A Minibinder for a C2 Domain-Containing Protein from Pentapetalae

The surface this binder covers comprises a helix of the target, the strands beside it and a rim of loops, with hydrophobic and aromatic side chains flanked by charged ones. The target is a C2 domain-containing protein from Pentapetalae, possibly a single domain of it, and the binder has 74 residues. Every structure and binding outcome described here is computed, not measured.

Target sequence: MKVSQWRRGAVALSKTDHREMASGILEVVLVDCKGIREKEFLVKMNPYVVIRYGNQECKSSVAGGEGKKPVWNEKFTFNAEYPGGEDHKYKLTFHIMDKHKISDDVFVGETIIYVKDVVSLGVETGKAELRRGKYRVVLPDKTYAGEICVAVNFTSNV

Starting binder: EERYREIARNYFSSEGEQRDFRRFLLLNGYGQLANKIAAEFDEDESVPPELEEEEYQQFLEARFRFRREREELQ

Predicted starting complex, target first:
């Protein structure tokens, strides 16, 4: 029996490979946040955001301080595929953390943005976007408080 | 709320129409609404499904525009 018979006979069987996976870049712009329960008087929040997409993770700088609204205006990129596989959820997850000097950082809340339609449309047309908009923050007790301002752009590689 | 979910399911029974409506929302600046609808149709329990009154009014307006545009294309 020839080893070549194990070869990429899958290549000859790869008619399904004509349904090629497409790929591209998700560009996330994290602008700012407001209205999250801060300790307003003498306690200031020093938030940063952990952004995840699939197995990919980015962190923003620490913002806030001196009672100011947190502003980042930071850009992050993620690789995105379509289709992304059976278990792929197409979620951008924004975990807002409060940076503490002495104690552990505290989870403040999260926002989830579902981007399947942005990616799928962008694969078809070359690019797609969620225009800059405000998204509610979900607190650990599952109530809404505050907003983050985010834009998302997808650009197809091909 | 619960009535929003029932209405969405009843009006967009086909996968294709549901997708087309979500894309319409994206193209017309209803991104936040699109996000909630996408999460609902994917049964994502981590995104609260409730619509505030203003969002519900936006849904009704968007649905009217969407159906009108589809009729013009046919």
């Amino acid at each position: 029996m020839k080893v070549s018979q194990w070869r990429r006979g899958a290549v000859a069987l790869s008619k399904t490979d004509h349904r090629e996976m497409a790929s591209g870049i998700l560009e996330v712009v994290l602008v700012d946040c407001k209205g999250i329960r801060e300790k307003e008087f003498l306690v200031k929040m020093n938030p940063y955001v952990v952004i995840r997409y699939g197995n990919q993770e980015c962190k923003s700088s620490v913002a806030g301080g001196e009672g100011k609204k947190p502003v980042w205006n930071e850009k992050f990129t993620f690789n995105a595929e379509y289709p992304g596989g059976e278990d792929h959820k197409y979620k951008l997850t924004f975990h807002i953390m409060d940076k503490h000097k002495i104690s552990d950082d505290v989870f403040v809340g999260e926002t989830i943005i579902y981007v399947k339609d942005v990616v799928s449309l962008g694969v078809e047309t070359g690019k797609a976007e969620l225009r800059r908009g405000k998204y509610r923050v979900v607190l650990p007790d599952k109530t809404y408080a505050g907003e983050i301002c985010v834009a998302v752009n997808f650009t197809s590689n091909v | 709320e619960e009535r929003y979910r029932e209405i969405a399911r009843n009006y967009f029974s086909s996968e294709g129409e549901q997708r087309d409506f979500r894309r319409f929302l994206l193209l017309n600046g209803y991104g936040q609404l699109a996000n909630k609808i996408a999460a609902e149709f994917d049964e994502d329990e981590s995104v609260p499904p409730e619509l505030e009154e203003e969002e519900y009014q936006q849904f009704l307006e968007a649905r009217f525009r969407f159906r009108r545009e589809r009729e013009e294309l046919q």

Initially, Arg22 and Arg23 in the binder's second helix form salt bridges with target Asp117 and Glu124, while binder Leu26 and Leu27 cover target Val118, Leu121 and Leu130. In the third helix, Asn35 hydrogen-bonds to the target backbone at Ile112 and Tyr114. The following loop runs past target Lys91, Arg136 and Tyr144. A script chooses the binder mutations, applying each set to the best design so far.

In the first trial, V47Y/P48W is expected to leave the complex about as stable as before. Tyr47 extends the loop's contact from target Ile112 to Thr111 and Val138 and adds a backbone hydrogen bond, but Trp48 only grazes target Tyr144, where proline rested. The binder shifts, and the gains and losses may cancel. The starting design is kept.

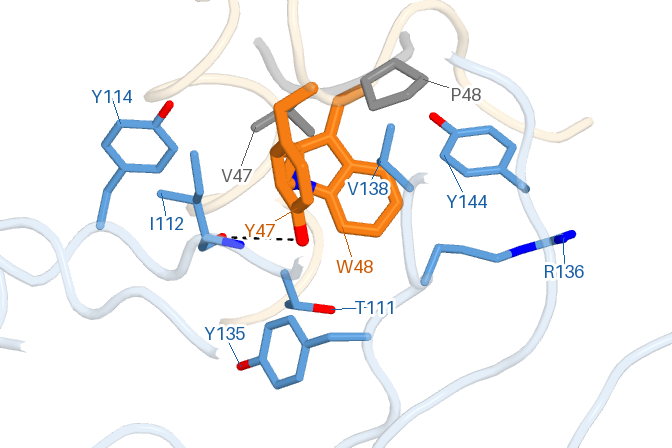
V47Y/P48W near target Ile112, Val138 and Tyr144, with old side chains gray, new ones orange and target residues blue. Each close-up shows one of several predicted models, with close polar atoms joined by dashes; only those that persist from model to model count as bonds in the text.

N28D/D42R/P48E probably leaves the binder binding less tightly, and is discarded. Arg42 trades aspartate's hydrogen bond to target Tyr114 for one to the Lys89 backbone, bringing positive charge into a lysine-rich area that may disfavor it. Glu48 weakens the contact with target Tyr144, while position 28 remains peripheral.

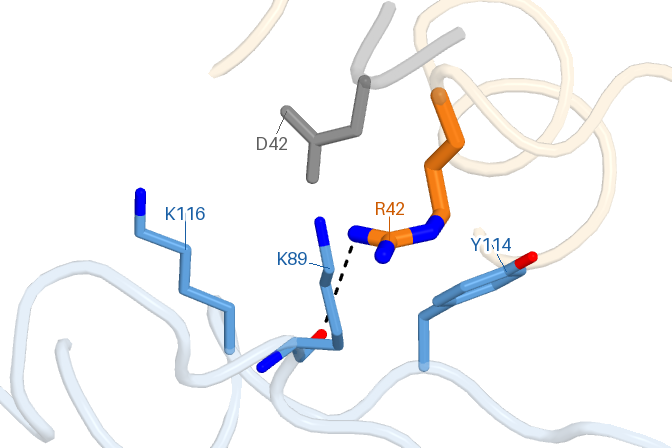
D42R with target Lys89, Tyr114 and Lys116.

Judged against the starting design, the R22Y/K36R/A38V variant has a far looser predicted hold, with no reliable placement on the target. Tyrosine cannot reproduce Arg22's salt bridge to target Asp117, and valine may crowd target Tyr114 where Ala38 fitted. Lys36 had no stable contact to lose. None of the three is retained.

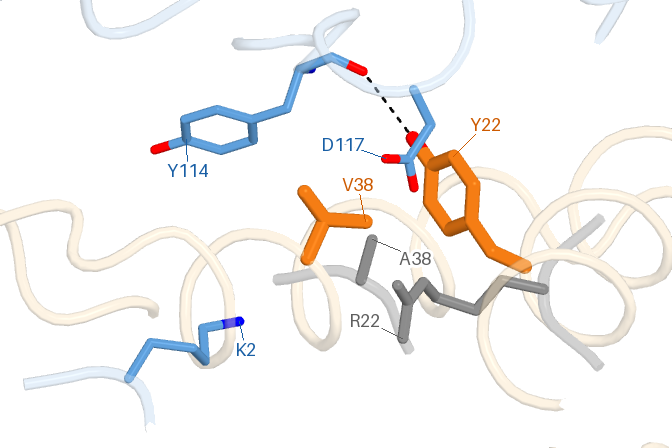
A38V and R22Y with target Tyr114 and Asp117.

R19I/N28D is expected to weaken the complex, and is dropped. The binder shifts, losing faint contacts from Arg19 to target Asp117 and from Asn28 to target Arg131, while binder Asn35 gains contact with target Tyr114. Such marginal changes explain little, though removing positive charge near Asp117 may contribute.

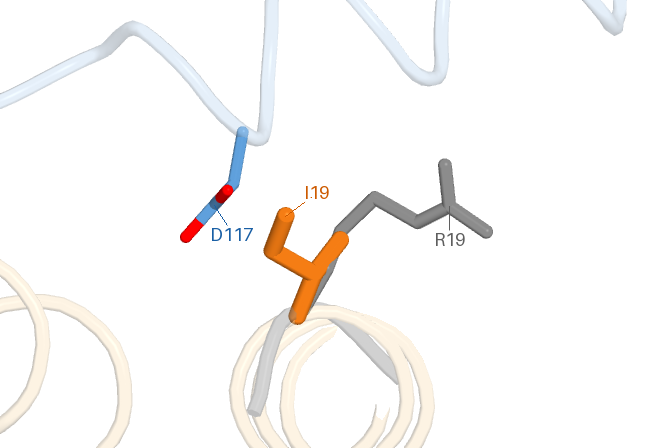
R19I beside target Asp117.

D44E/S46R probably tightens binding, and this variant becomes the best design so far. The longer Glu44 keeps the salt bridge to target Lys91, which binder Asp42 now joins. Arg46 finds no lasting partner, and binder Lys36 approaches the like-charged target Arg136. Better pairing around Lys91 is a plausible cause, although neither mutation is isolated.

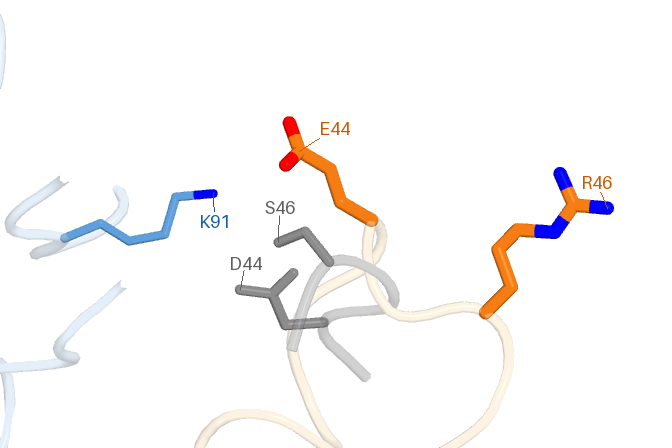
D44E/S46R near target Lys91, with the old binder overlaid on the new pose.

Against this new design, L26Q/K36S/E44K loosens the predicted hold greatly, leaving no dependable pose, and is rejected. Glutamine puts a polar group where leucine met target Val118 and Leu130, and Lys44 reverses the charge facing target Lys91. Either could outweigh any relief from removing binder Lys36 beside target Arg136.

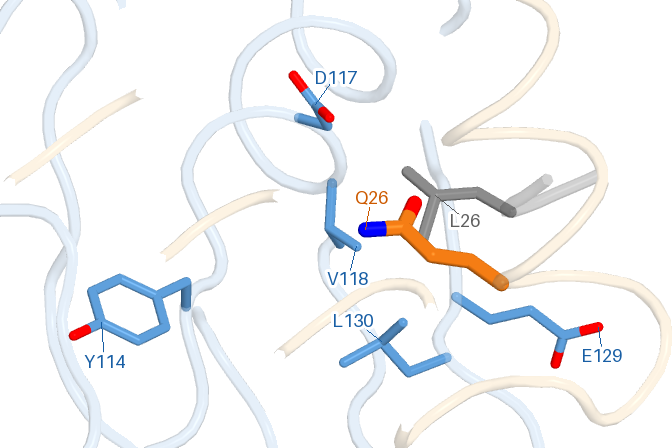
L26Q with target Asp117, Val118 and Leu130.

L26I/Q32P/A34M is expected to strengthen the complex, and all three mutations are carried forward. Ile26 preserves leucine's contacts with target Asp117, Val118 and Leu130. Pro32 gives up a hydrogen bond to the target Lys134 backbone but still rests on Gly133 and Tyr135, and Met34 reaches target Leu130, which alanine did not. Added hydrophobic burial may help, as may proline's rigidity near the start of the third helix.

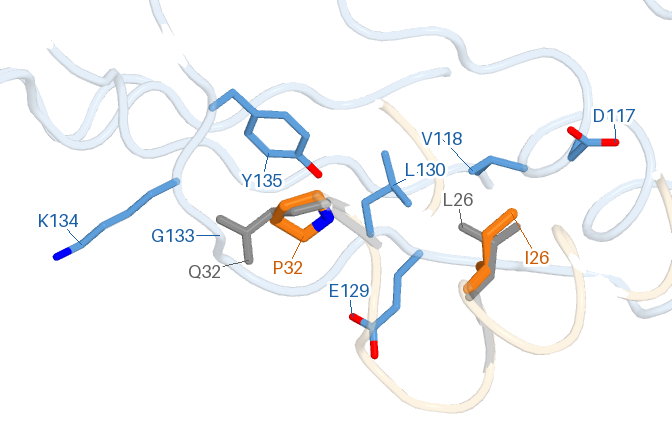
L26I and Q32P with target Val118, Leu130, Gly133 and Tyr135.

G31I/N35Y probably makes binding much weaker, and is not kept. Ile31 gains contact with target Leu130, and Tyr35 hydrogen-bonds to target Asp117 and the Tyr114 backbone, but asparagine's bond to the Ile112 backbone is gone. The binder moves, taking its Ile26 and Met34 off Leu130 and its Ala38 off Tyr114. The added bulk seems to unseat neighboring residues.

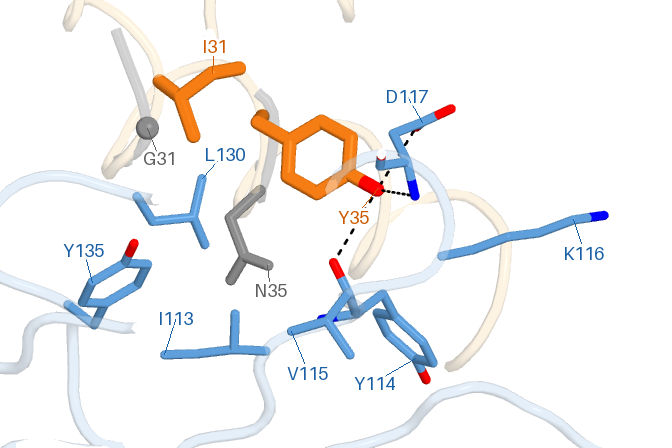
N35Y and G31I with target Tyr114, Asp117 and Leu130.

Relative to the best design so far, R23Q/I26W/R46M has a far looser modelled grip and is set aside. Gln23 loses arginine's salt bridge to target Glu124 and hydrogen bond to Ser120. Trp26 reaches target Leu121 and Glu129 but leaves Leu130, and binder Leu27 and Met34 lose their hydrophobic partners, suggesting that the indole is too large. Position 46 stays unengaged.

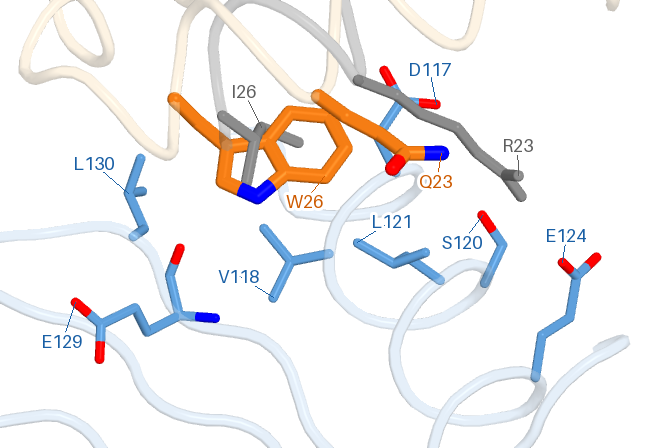
I26W and R23Q with target Ser120, Leu121, Glu124 and Leu130.

G31I/E44P is expected to leave stability essentially unchanged, so it is not adopted. Ile31 lies against target Leu130, Arg131 and Tyr135, while binder Pro32 loses its contacts. Pro44 forfeits salt bridges to target Lys89 and Lys91, but binder Glu43 takes over at Lys91, perhaps compensating. Since Ile31 is tolerated here, Tyr35 is the likelier cause of the G31I/N35Y loss.

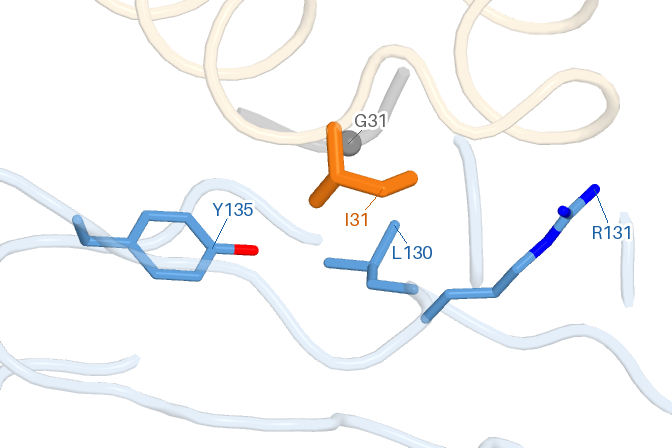
G31I with target Leu130, Arg131 and Tyr135.

P32M/N35I/D42Q probably leaves the binder far less tightly bound, and is discarded. Met32 adds contact with target Lys134, but Ile35 has no amide to hydrogen-bond to the target backbone, and Gln42 loses its polar links to target Lys91 and Tyr114. Binder Ile26, Met34 and Ala38 lose the same contacts as when position 35 was last changed, suggesting that asparagine sets the helix's position.

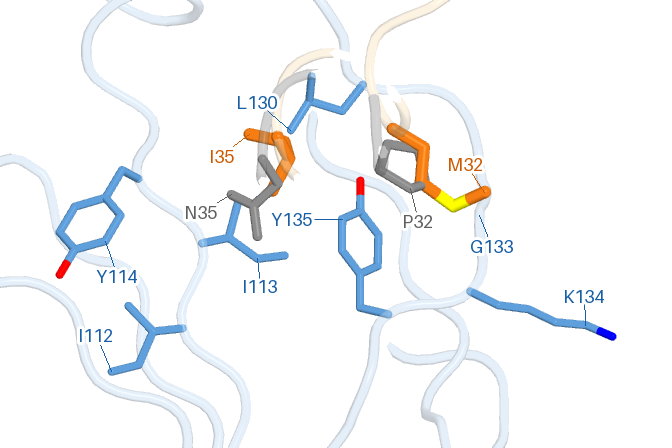
N35I and P32M with target Ile112, Tyr114, Lys134 and Tyr135.

The N28Y/R46Q/E52T variant's predicted hold is neither firmer nor looser, and the best design so far stands. Tyr28 and Gln46 merely brush target Arg131 and Lys142, respectively. Thr52 gives up the salt bridge to target Arg136, which appears dispensable, perhaps because water competes for such loop contacts.

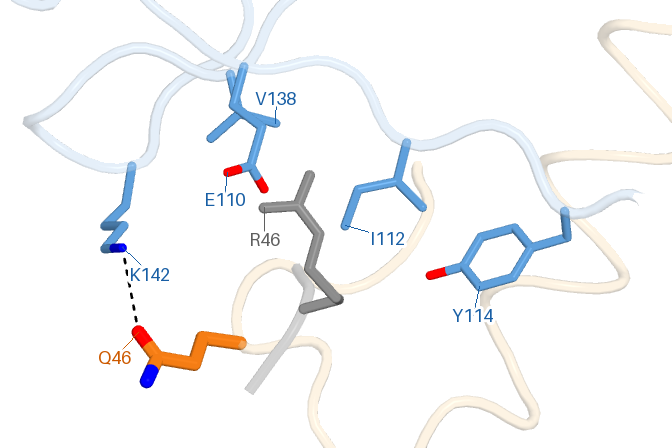
R46Q near target Ile112, Val138 and Lys142.

E44D/V47F is expected to make little difference to the complex, and is not retained. Phe47 extends the contact at target Tyr144 to Ile112 and Val138, while the shorter Asp44 keeps the bridge to target Lys89 but loses Lys91. As in the first trial, an aromatic residue fits at position 47 without a net gain for the variant.

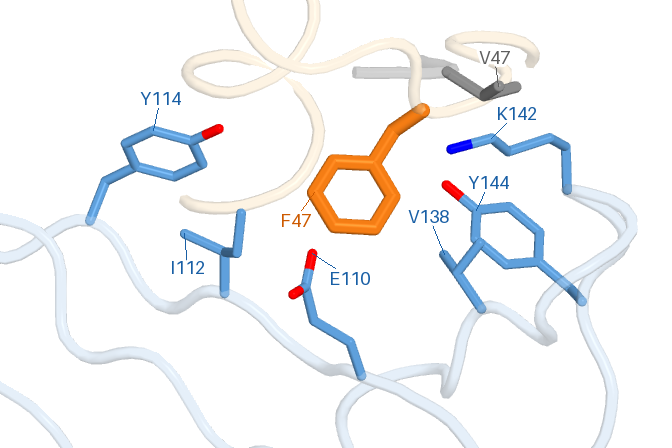
V47F with target Ile112, Val138 and Tyr144.

G29D/G31M/E50I probably weakens binding sharply, and is rejected. Asp29 forms a salt bridge with target Arg131 and Met31 settles against target Leu130 and Tyr135, while Ile50 drops a faint contact with target Tyr144. Binder Pro32 and Asn35, however, lose target Gly133 and Ile113, respectively. The contacts hardly explain so large a loss, but replacing both glycines may strain the turn between the helices.

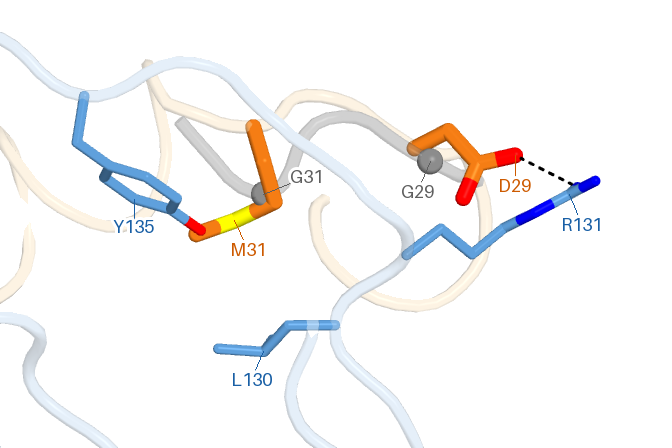
G31M and G29D with target Leu130, Arg131 and Tyr135.

Compared with the best design so far, N10K/R70K gives a firmer predicted hold and is carried forward. The positions lie in the binder's first and fourth helices, and neither engages the target consistently before or after mutation. The contacts offer no explanation, though an effect on the binder's own fold is possible.

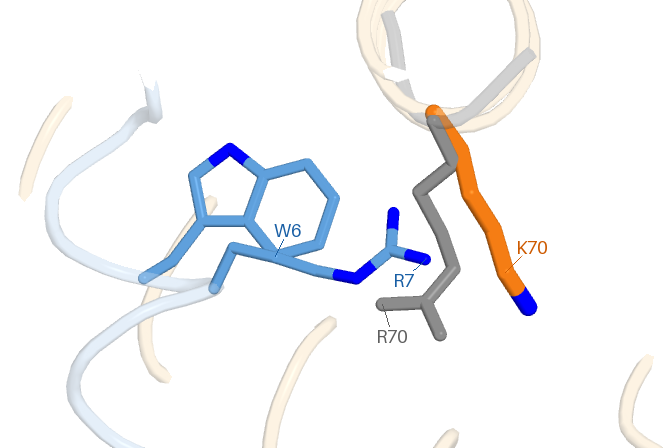
R70K with target Trp6 and Arg7, the old binder overlaid on the new pose.

A38G/E44R is expected to destabilize the complex greatly, and is dropped. Gly38 lacks the methyl group that met target Tyr114 and may loosen the helix, while Arg44 replaces salt bridges to target Lys89 and Lys91 with a likely repulsion. Binder Met34 and Val47 also disengage. Both positions have figured in large losses before, so neither can be singled out.

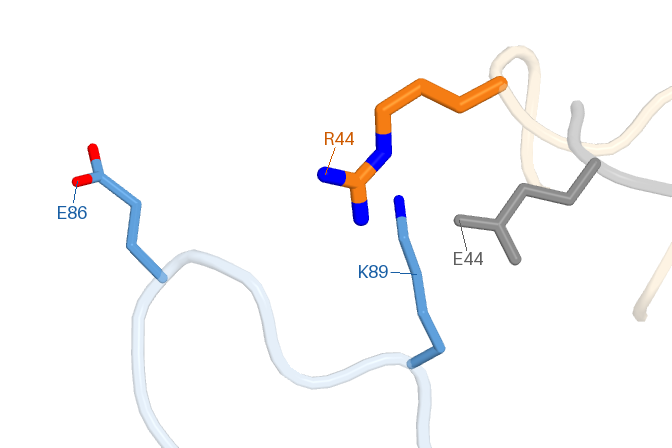
E44R near target Glu86 and Lys89, with the old binder overlaid on the new pose.

N28E/E45I probably leaves binding about as tight, and is not adopted. Glu28 skims target Arg131 as asparagine did, without forming a salt bridge, and Ile45 keeps only a slight contact with target Tyr114. Negative charge at position 28 thus seems insufficient to explain the earlier losses involving Asp28.

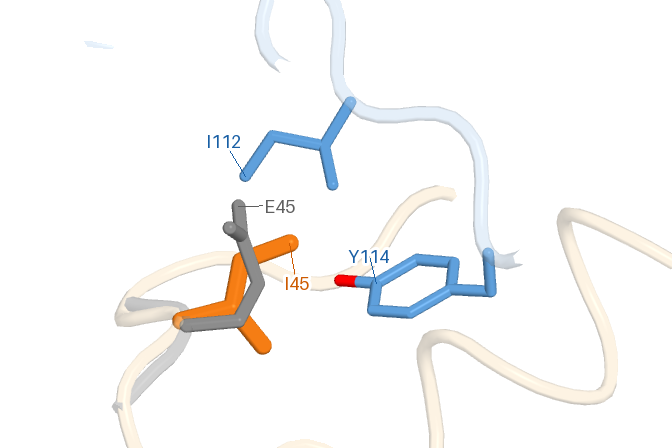
E45I with target Ile112 and Tyr114.

Judged against the best design so far, F24Y/N35M has a much looser computed hold and is discarded. Position 24 makes no lasting target contact in either form. Met35 lies against target Ile113, Tyr114 and Tyr135 but loses the backbone hydrogen bonds, and the binder shifts, disengaging its Met34, Ala38 and Ala39. This again points to asparagine as an anchor, although Tyr24 could affect the fold.

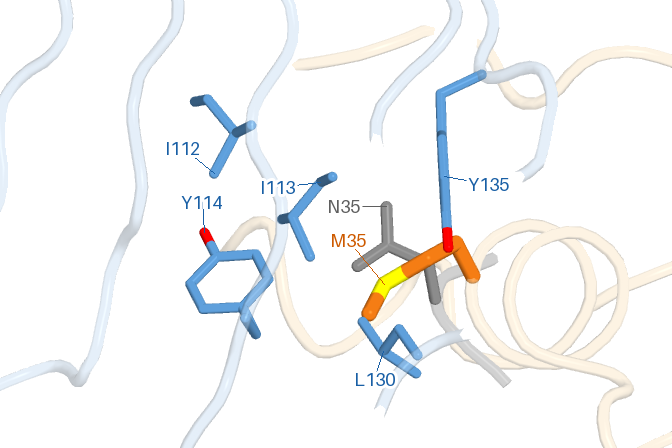
N35M with target Ile112, Ile113, Tyr114 and Tyr135.

D42A/E72A is expected to leave the complex much as it was, and is not kept. Ala42 still touches target Tyr114 but loses the hydrogen bond to it and the salt bridge to target Lys91. Binder Val47 slips off target Val138 and Tyr144, and position 72 remains uninvolved. Asp42 therefore seems dispensable, which further implicates Ile35 in the P32M/N35I/D42Q loss.

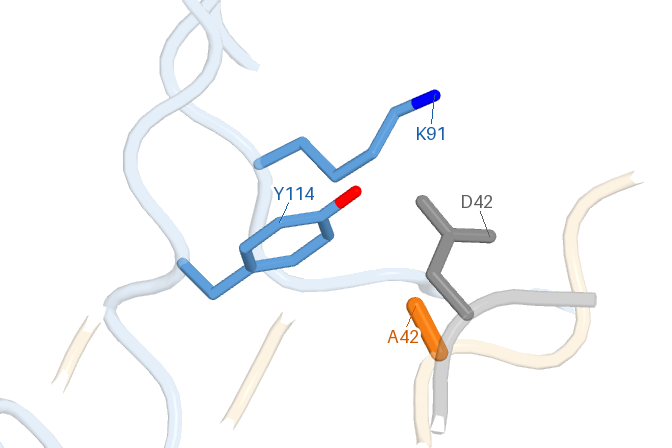
D42A with target Lys91 and Tyr114.

The best design overall combines D44E/S46R, L26I/Q32P/A34M and N10K/R70K. It is predicted to bind far better than the start, with a confidently modelled interface.

Final binder: EERYREIARKYFSSEGEQRDFRRFLILNGYGPLMNKIAAEFDEEERVPPELEEEEYQQFLEARFRFRREKEELQ

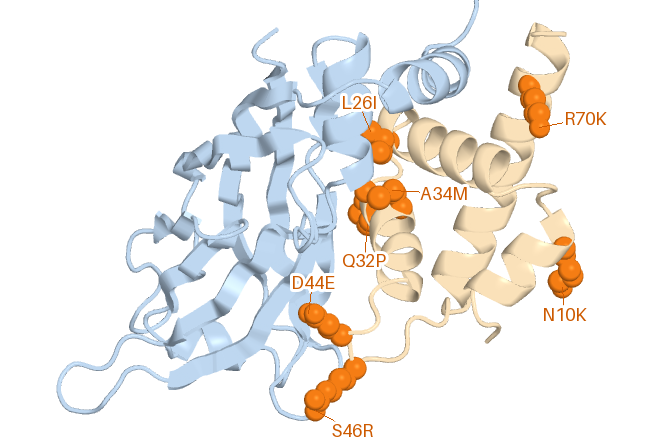
The final complex, with the target pale blue, the binder pale orange and side chains that differ from the start as orange spheres.

For this target, the predictions favor a binder anchored by Asn35, whose compact amide hydrogen-bonds to the target backbone at Ile112 and Tyr114. Every variant with an aromatic or hydrophobic replacement there fares far worse. They also favor medium-sized aliphatic residues at binder positions 26, 27 and 34 over target Val118, Leu121 and Leu130, proline at 32 against target Tyr135, and alanine at 38 against target Tyr114. Charges are best kept complementary, with Arg22 and Arg23 facing target Asp117 and Glu124 and an acidic loop facing target Lys89 and Lys91, though individual loop acids appear replaceable.

Because the mutations come in groups, these preferences remain inferences. The predictions argue against positive charge at binder positions 42 and 44, polar or very bulky residues at 26, departures from alanine at 38, and replacing Gly29 and Gly31 together. Positions 28 and 47 allow more freedom, but extra contacts offer little predicted benefit when they come at the expense of the two helices' fit to the target.